Mutating a nanobody against a PqqD family chaperone

The target was a PqqD family chaperone involved in lasso peptide biosynthesis in Actinomycetes. Its binding site combined an exposed strand with neighboring helices and a loop.

Target sequence: MPAQLRPDVTLTPTDDGAVLLDERSGRYYQLNRTALLVLRSLLDGRTAEETAADLSARHPVTADRARADVDRLHETLRTAGLVTGGPGAGGPAGTGAGTAG

Starting nanobody: QVQLVETGGGLVQPGGSLRLSCTASGFTISEYDMYWVRQAPGKGLEWLSGISGGSGYTSYARSVKGRFTISRDNAKNTLYLQMNSLQPDDTAVYFCVKLLLRGSGYLGLLYWGQGTQVTVSS

Computed backbone of the complex, before any changes:
């Protein structure tokens, strides 16, 4: 299942990448061009492996390192509450019953 | 929850000095690359300085090298920018910025503080 931006998160392209605005908190995050390419690939439903292959074709990193970096970016975005779903997600981090903040 | 709070901005005369502070919560500041960036009125963003997670290696844009010093106080979880010899062209909003992915600088995901205004005027 593809990664999705949460509805209250806005992606705005810039000259050097993009900005993600979390409208709920007023916080924003900047992605460089490389991070934006990874995010777009995941939003398009590509696998972490496919995304890592494209990343390693563009940068001097090994395939194993590129895969680890894609996984870390995805998890960081999920933990920050900016995206849901995507490769290796066990399910969206819940808006369900909240027992921990 | 990651937070960055900048303080120390204000009005200063040309040639003067200010020290900006950025207090971090929700993470250990010494483990992440941290940057100072500014935006002057009507201009784009300008990277000024960085300090690497772990080793604390520092770097500076040419425009501020020799005048600005980045540092951190790990006990206070606070990043600093000491700014000397300020000129009107240094007038800007100054932001503290955290790299979210340790060790992956080519894959940049950055979290920004709210900014603090610095105005250099006689």
């Amino acid at each position: 299942m593809p990664a999705q931006l949460r509805p209250d998160v806005t992606l705005t392209p810039t000259d050097d990448g993009a900005v993600l605005l979390d409208e709920r908190s007023g916080r924003y995050y900047q992605l460089n061009r490389t991070a934006l390419l990874v995010l777009r690939s995941l939003l398009d439903g590509r696998t972490a492996e496919e995304t890592a292959a494209d990343l390693s074709a563009r940068h001097p990193v090994t395939a194993d390192r590129a895969r680890a970096d894609v996984d870390r970016l995805h998890e960081t975005l999920r933990t920050a509450g900016l995206v849901t779903g995507g490769p290796g997600a066990g399910g969206p981090a819940g808006t369900g019953a909240g027992t921990a903040g | 929850q990651v937070q960055l709070v900048e303080t120390g901005g204000g009005l200063v005369q040309p040639g003067g000095s200010l020290r900006l502070s950025c207090t971090a919560s929700g993470f250990t500041i010494s483990e992440y690359d941290m940057y100072w960036v500014r935006q002057a009125p009507g201009k784009g963003l300008e990277w000024l300085s960085g300090i690497s997670g772990g080793s604390g290696y520092t770097s500076y844009a040419r425009s501020v090298k020799g005048r600005f010093t980045i540092s951190r106080d790990n006990a206070k979880n606070t990043l600093y920018l000491q700014m000397n010899s300020l000129q009107p062209d240094d007038t800007a909003v100054y932001f503290c910025v955290k790299l979210l992915l340790r060790g992956s600088g080519y894959l940049g995901l950055l979290y920004w503080g709210q900014g603090t205004q610095v105005t250099v005027s006689s």

Residues were numbered sequentially along each chain, not by an antibody scheme. All mutations were in the nanobody, mostly in its third binding loop, CDR3. Each mutant was built on and compared with the baseline, the best design so far. All structures and binding outcomes were computational estimates, and none was measured.

L107W with L109M was computed to be strongly unfavorable. L107 had rested against target T34, A35 and D69, and L109 against the largely nonpolar L31, L73, T76 and L77. No reliable pose emerged; tryptophan may have been too bulky.

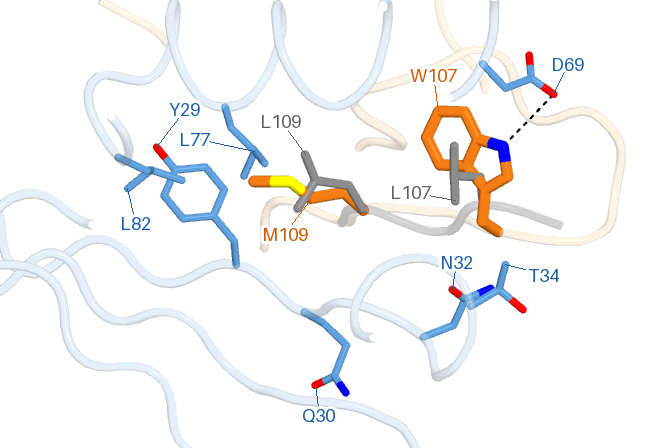
L107W and L109M near target T34, D69 and L77, with old side chains gray, new ones orange and target residues blue. Here and below, any dashes link polar atoms that lie close in one sampled model; some don't hold up in repeat predictions, and the text doesn't count them.

Predicted affinity decreased sharply with L100F, L107R and Y111E. L100 had touched target Y29 and T76, while Y111 lay against R27 and Y29. The mutant could not be placed confidently, perhaps because two packing residues had become charged.

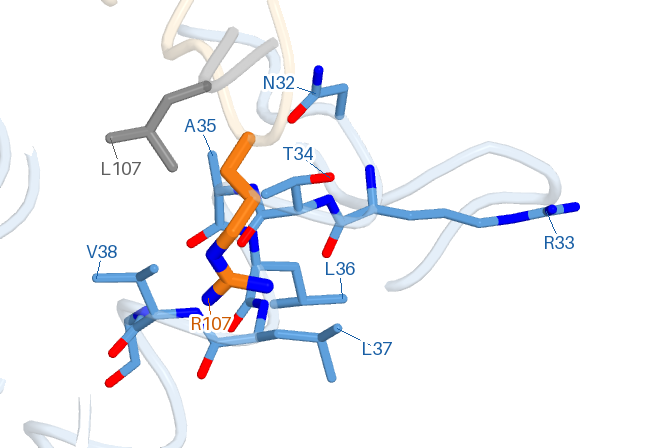
L107R overlaid on the baseline pose, near target T34, A35 and V38.

L110T was predicted to be tolerated, without displacing the baseline. Threonine lost leucine's packing against target Q30 but kept the backbone hydrogen bond to it, a type of bond that needs no particular side chain.

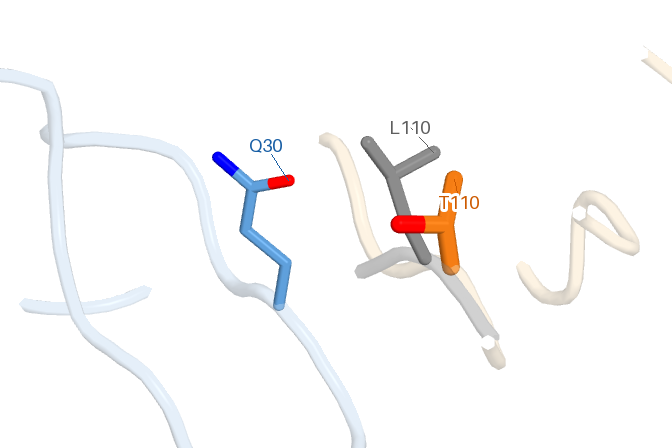
L110T beside target Q30.

Pairing Y106L with L107F was computed to be unfavorable. Y106 had contacted target T34, L55, H59 and V61 and hydrogen-bonded to D69. Leucine lacks tyrosine's reach and hydroxyl, and phenylalanine may have crowded position 107, but the new pose was uncertain.

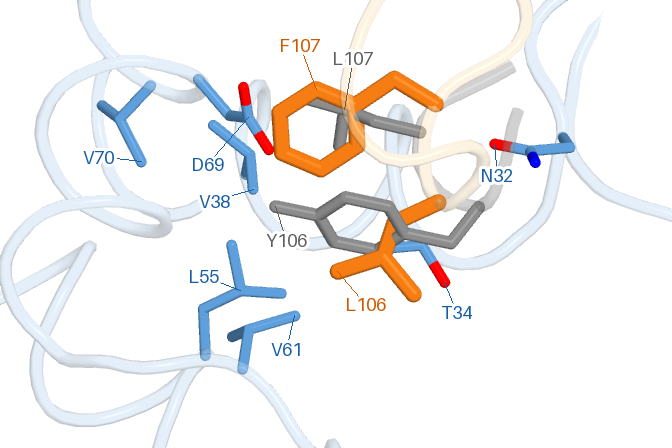
Y106L and L107F near target T34, L55 and D69.

S104T, Y106D and Y111F left predicted affinity about the same and were not retained. D106 kept only a backbone hydrogen bond to target N32, and F111 kept its packing but lost the bond to R27. T104 still bonded to target D69 and traded a bond to R72 for packing against R65. Both tyrosines were thus replaceable here, although T104 may have compensated.

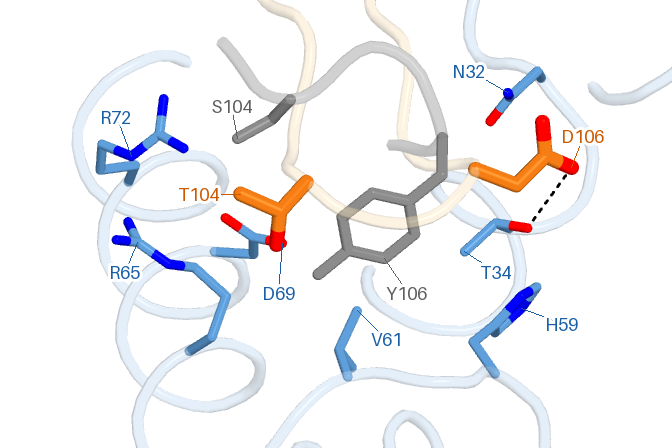
Y106D and S104T near target N32, R65 and D69.

The combination of L101M, S104M and L107F was predicted to be severely damaging. L101 had lain along target R72, L73 and T76, and S104 had hydrogen-bonded to D69 and R72. Longer or bulkier residues may have fitted this helix poorly, though no dependable model showed how.

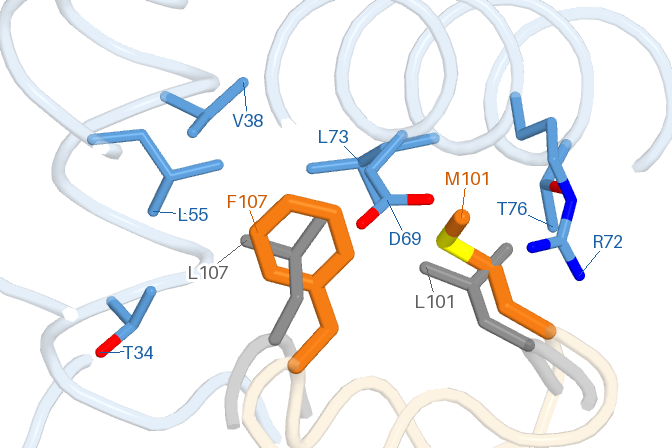
L107F and L101M near target T34, R72 and L73.

With L101K, S104D and G108N, predicted affinity decreased steeply. The pose was unresolved, but lysine could have been repelled by target R72, and aspartate by D69. Asparagine might also have disturbed the close backbone pairing of G108 with target N32.

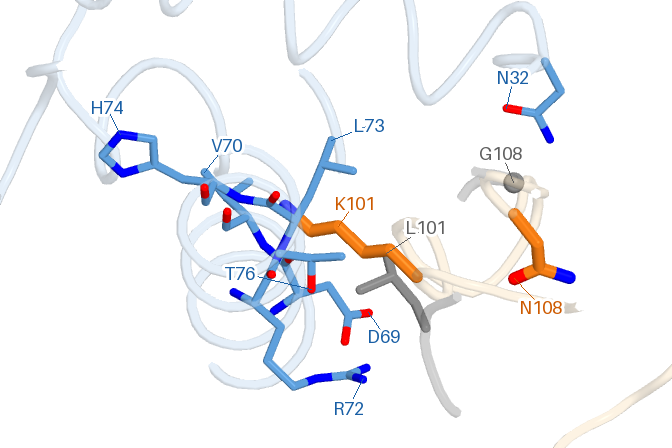
G108N and L101K overlaid on the baseline pose, near target N32, R72 and L73.

L100W plus Y106L was computed to be highly unfavorable. Tryptophan may have overfilled the space by target Y29 and T76, while leucine removed the ring that had met H59 and V61. Without a credible pose, neither explanation could be checked.

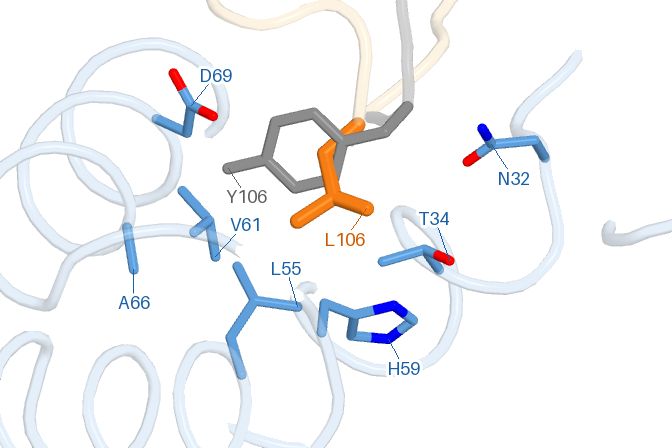
Y106L near target L55, H59 and V61.

A mutant carrying S104T, Y106A and L109K showed a large decrease in predicted affinity. Its contacts could not be assigned. Since S104T and loss of the Y106 ring had been tolerated earlier, a charge among target L31, L73 and L77 was the likeliest cause.

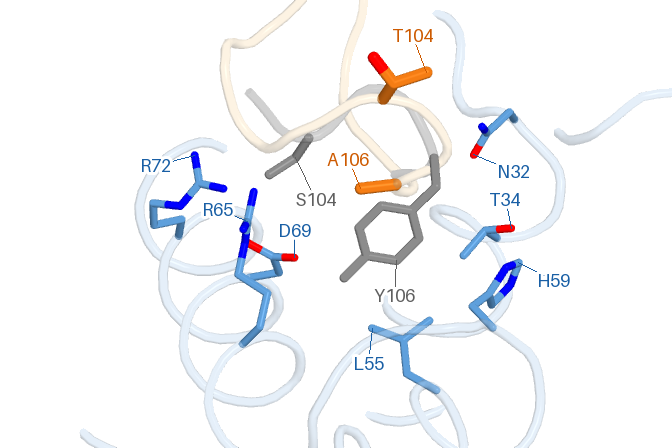
Y106A and S104T overlaid on the baseline pose, near target H59, R65 and D69.

L101W with L109Y was predicted to be very damaging. Both leucines had touched target L73 and T76. No convincing complex was obtained, possibly because two aromatic side chains could not share that surface.

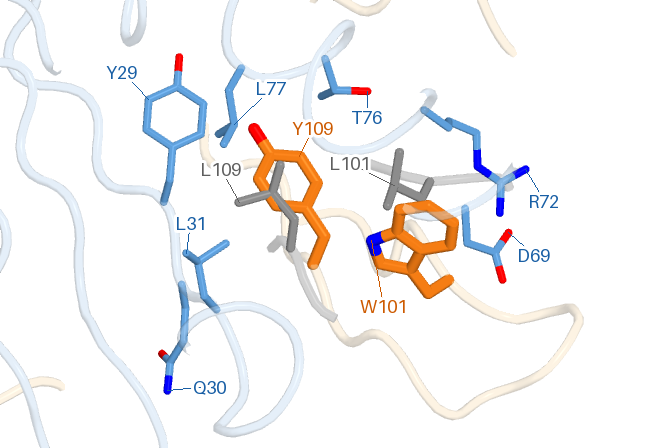
L109Y and L101W near target L31, R72 and T76.

Together, L100I, S104W and Y106H were computed to be unfavorable. Tryptophan removed the small hydroxyl side chain that had bonded to target D69 and R72 and may have crowded the turn, but the model was too uncertain to tell.

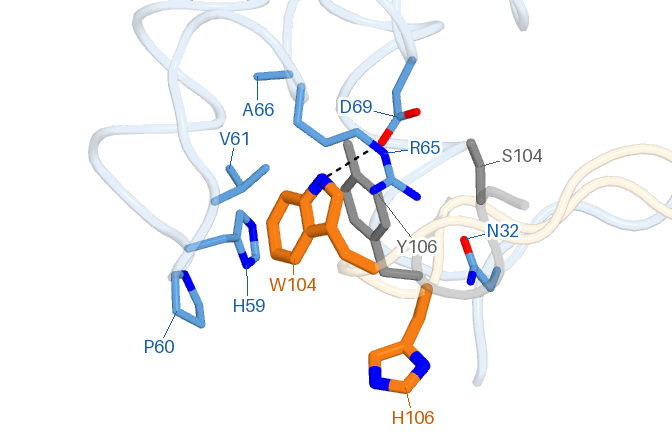
Y106H and S104W near target H59, R65 and D69.

L107I alone was computed to be strongly favorable and became the baseline. Isoleucine kept contact with target A35 and D69 and exchanged T34 for L73. Meanwhile, Y106 gained a backbone hydrogen bond to target T34, and L109 lost contact with T76. Branching nearer the backbone may have seated the loop better without adding volume.

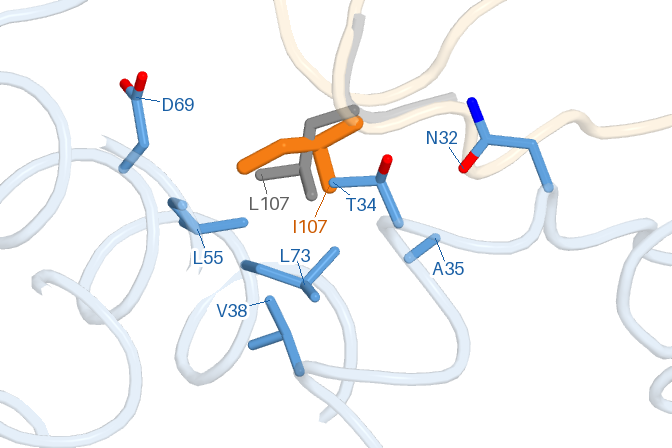
L107I near target T34, A35, D69 and L73.

Predicted affinity decreased greatly with M34T, S104P and I107M. The nanobody's M34, in CDR1, had made no lasting target contact, whereas the other mutations altered residues facing target D69. Proline or flexible methionine could have unsettled the loop, but no trustworthy pose was found.

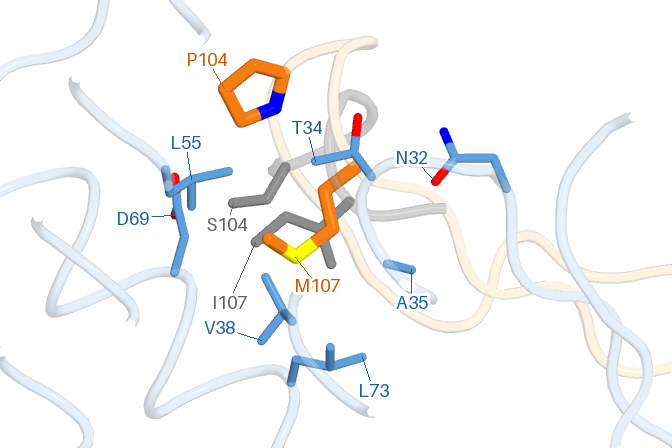
I107M and S104P near target A35, D69 and L73.

S104P by itself was predicted to be severely damaging, so it could have accounted for the preceding result. The pose was again uncertain. Proline removes serine's hydroxyl and backbone NH and restricts the chain, which probably distorted the turn beside target D69 and R72.

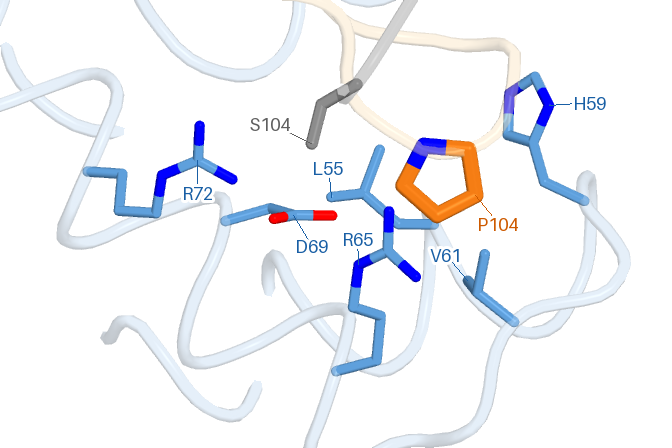
S104P overlaid on the baseline pose, near target R65, D69 and R72.

Y32W, I107L and L110Y were together predicted to be advantageous, and all three entered the baseline. The nanobody's residue 32 made no consistent target contact before or after. L107 returned to target T34, A35 and D69, and Y110 kept both the backbone bond and the packing with Q30. Its ring may have covered Q30 better, but the contacts did not reveal which mutation helped.

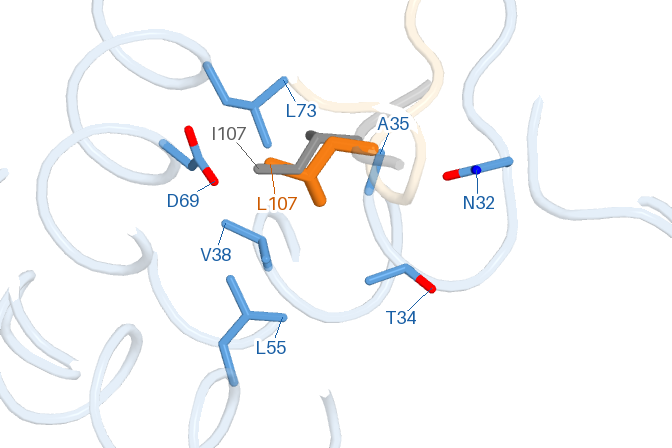
I107L near target T34, A35 and D69.

Combining Y106D with Y110K was computed to be strongly unfavorable. Both positions kept backbone bonds to the target strand, but D106 lost contact with target L55, H59, V61 and D69, and K110 no longer rested on Q30. Similar losses had been tolerated separately in the starting background, so losing both, without T104, may have been too much.

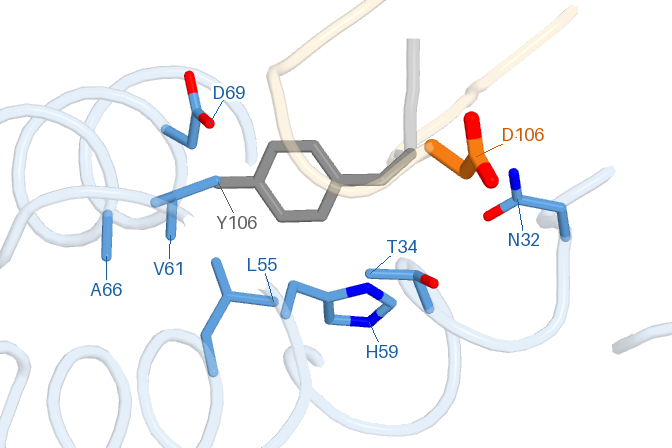
Y106D near target L55, H59, V61 and D69.

R102E with Y110S also decreased predicted affinity sharply. E102 lost the backbone hydrogen bond to target R72, S110 kept only its backbone bond to Q30, and S104 lost its bond to D69. The loop may have loosened on the helix and the strand at once.

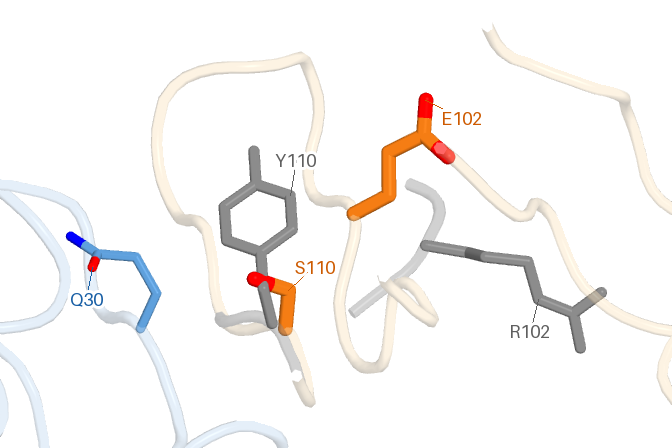
Y110S and R102E, shown with target Q30.

L99A with G105K was computed to be favorable and was retained. Neither original residue had consistently touched the target. A99 still did not, K105 only grazed target N32, and S104 lost its bond to D69. These contacts did not explain the gain, which may have reflected the loop's own shape.

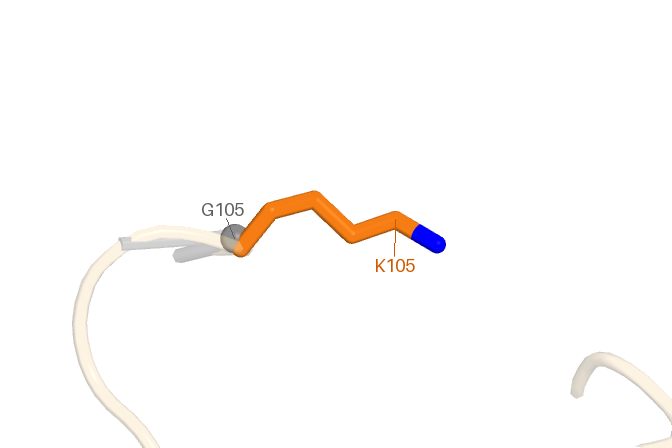
G105K, with no target residue near enough to be shown.

This mutant was the best overall, with predicted affinity far above that of the starting nanobody. It differed from the start by Y32W, L99A, G105K and L110Y, and its interface was modelled with confidence.

Final nanobody: QVQLVETGGGLVQPGGSLRLSCTASGFTISEWDMYWVRQAPGKGLEWLSGISGGSGYTSYARSVKGRFTISRDNAKNTLYLQMNSLQPDDTAVYFCVKALLRGSKYLGLYYWGQGTQVTVSS

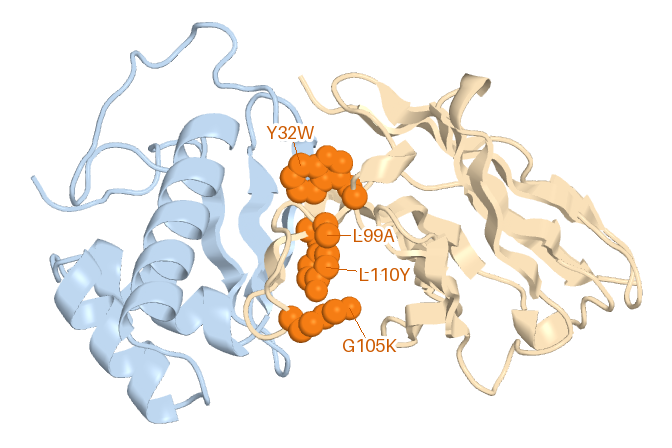
The final complex, with the target pale blue, the nanobody pale orange and side chains that differ from the start as orange spheres.

The predictions favored a CDR3 that paired with the target strand while laying medium-sized aliphatic side chains against the helices. Nanobody G108, Y110 and the adjoining framework W112 bonded backbone to backbone with target N32, Q30 and Y28, and an aromatic residue at 111 covered target R27 and Y29. Leucines at 100, 101 and 109 covered the patch around target Y29, L31, L73, T76 and L77, while isoleucine or leucine at 107 fitted beside A35 and D69. Position 104 accepted serine or threonine, and tyrosine at 106 reached target L55, H59 and V61, although it was replaceable in one combination.

The predictions disfavored proline at 104 and the loss of packing at 106 and 110 together. They also argued against aromatic or charged residues at 101, 107 and 109 and aromatic ones at 100, though that evidence came only from combined mutations.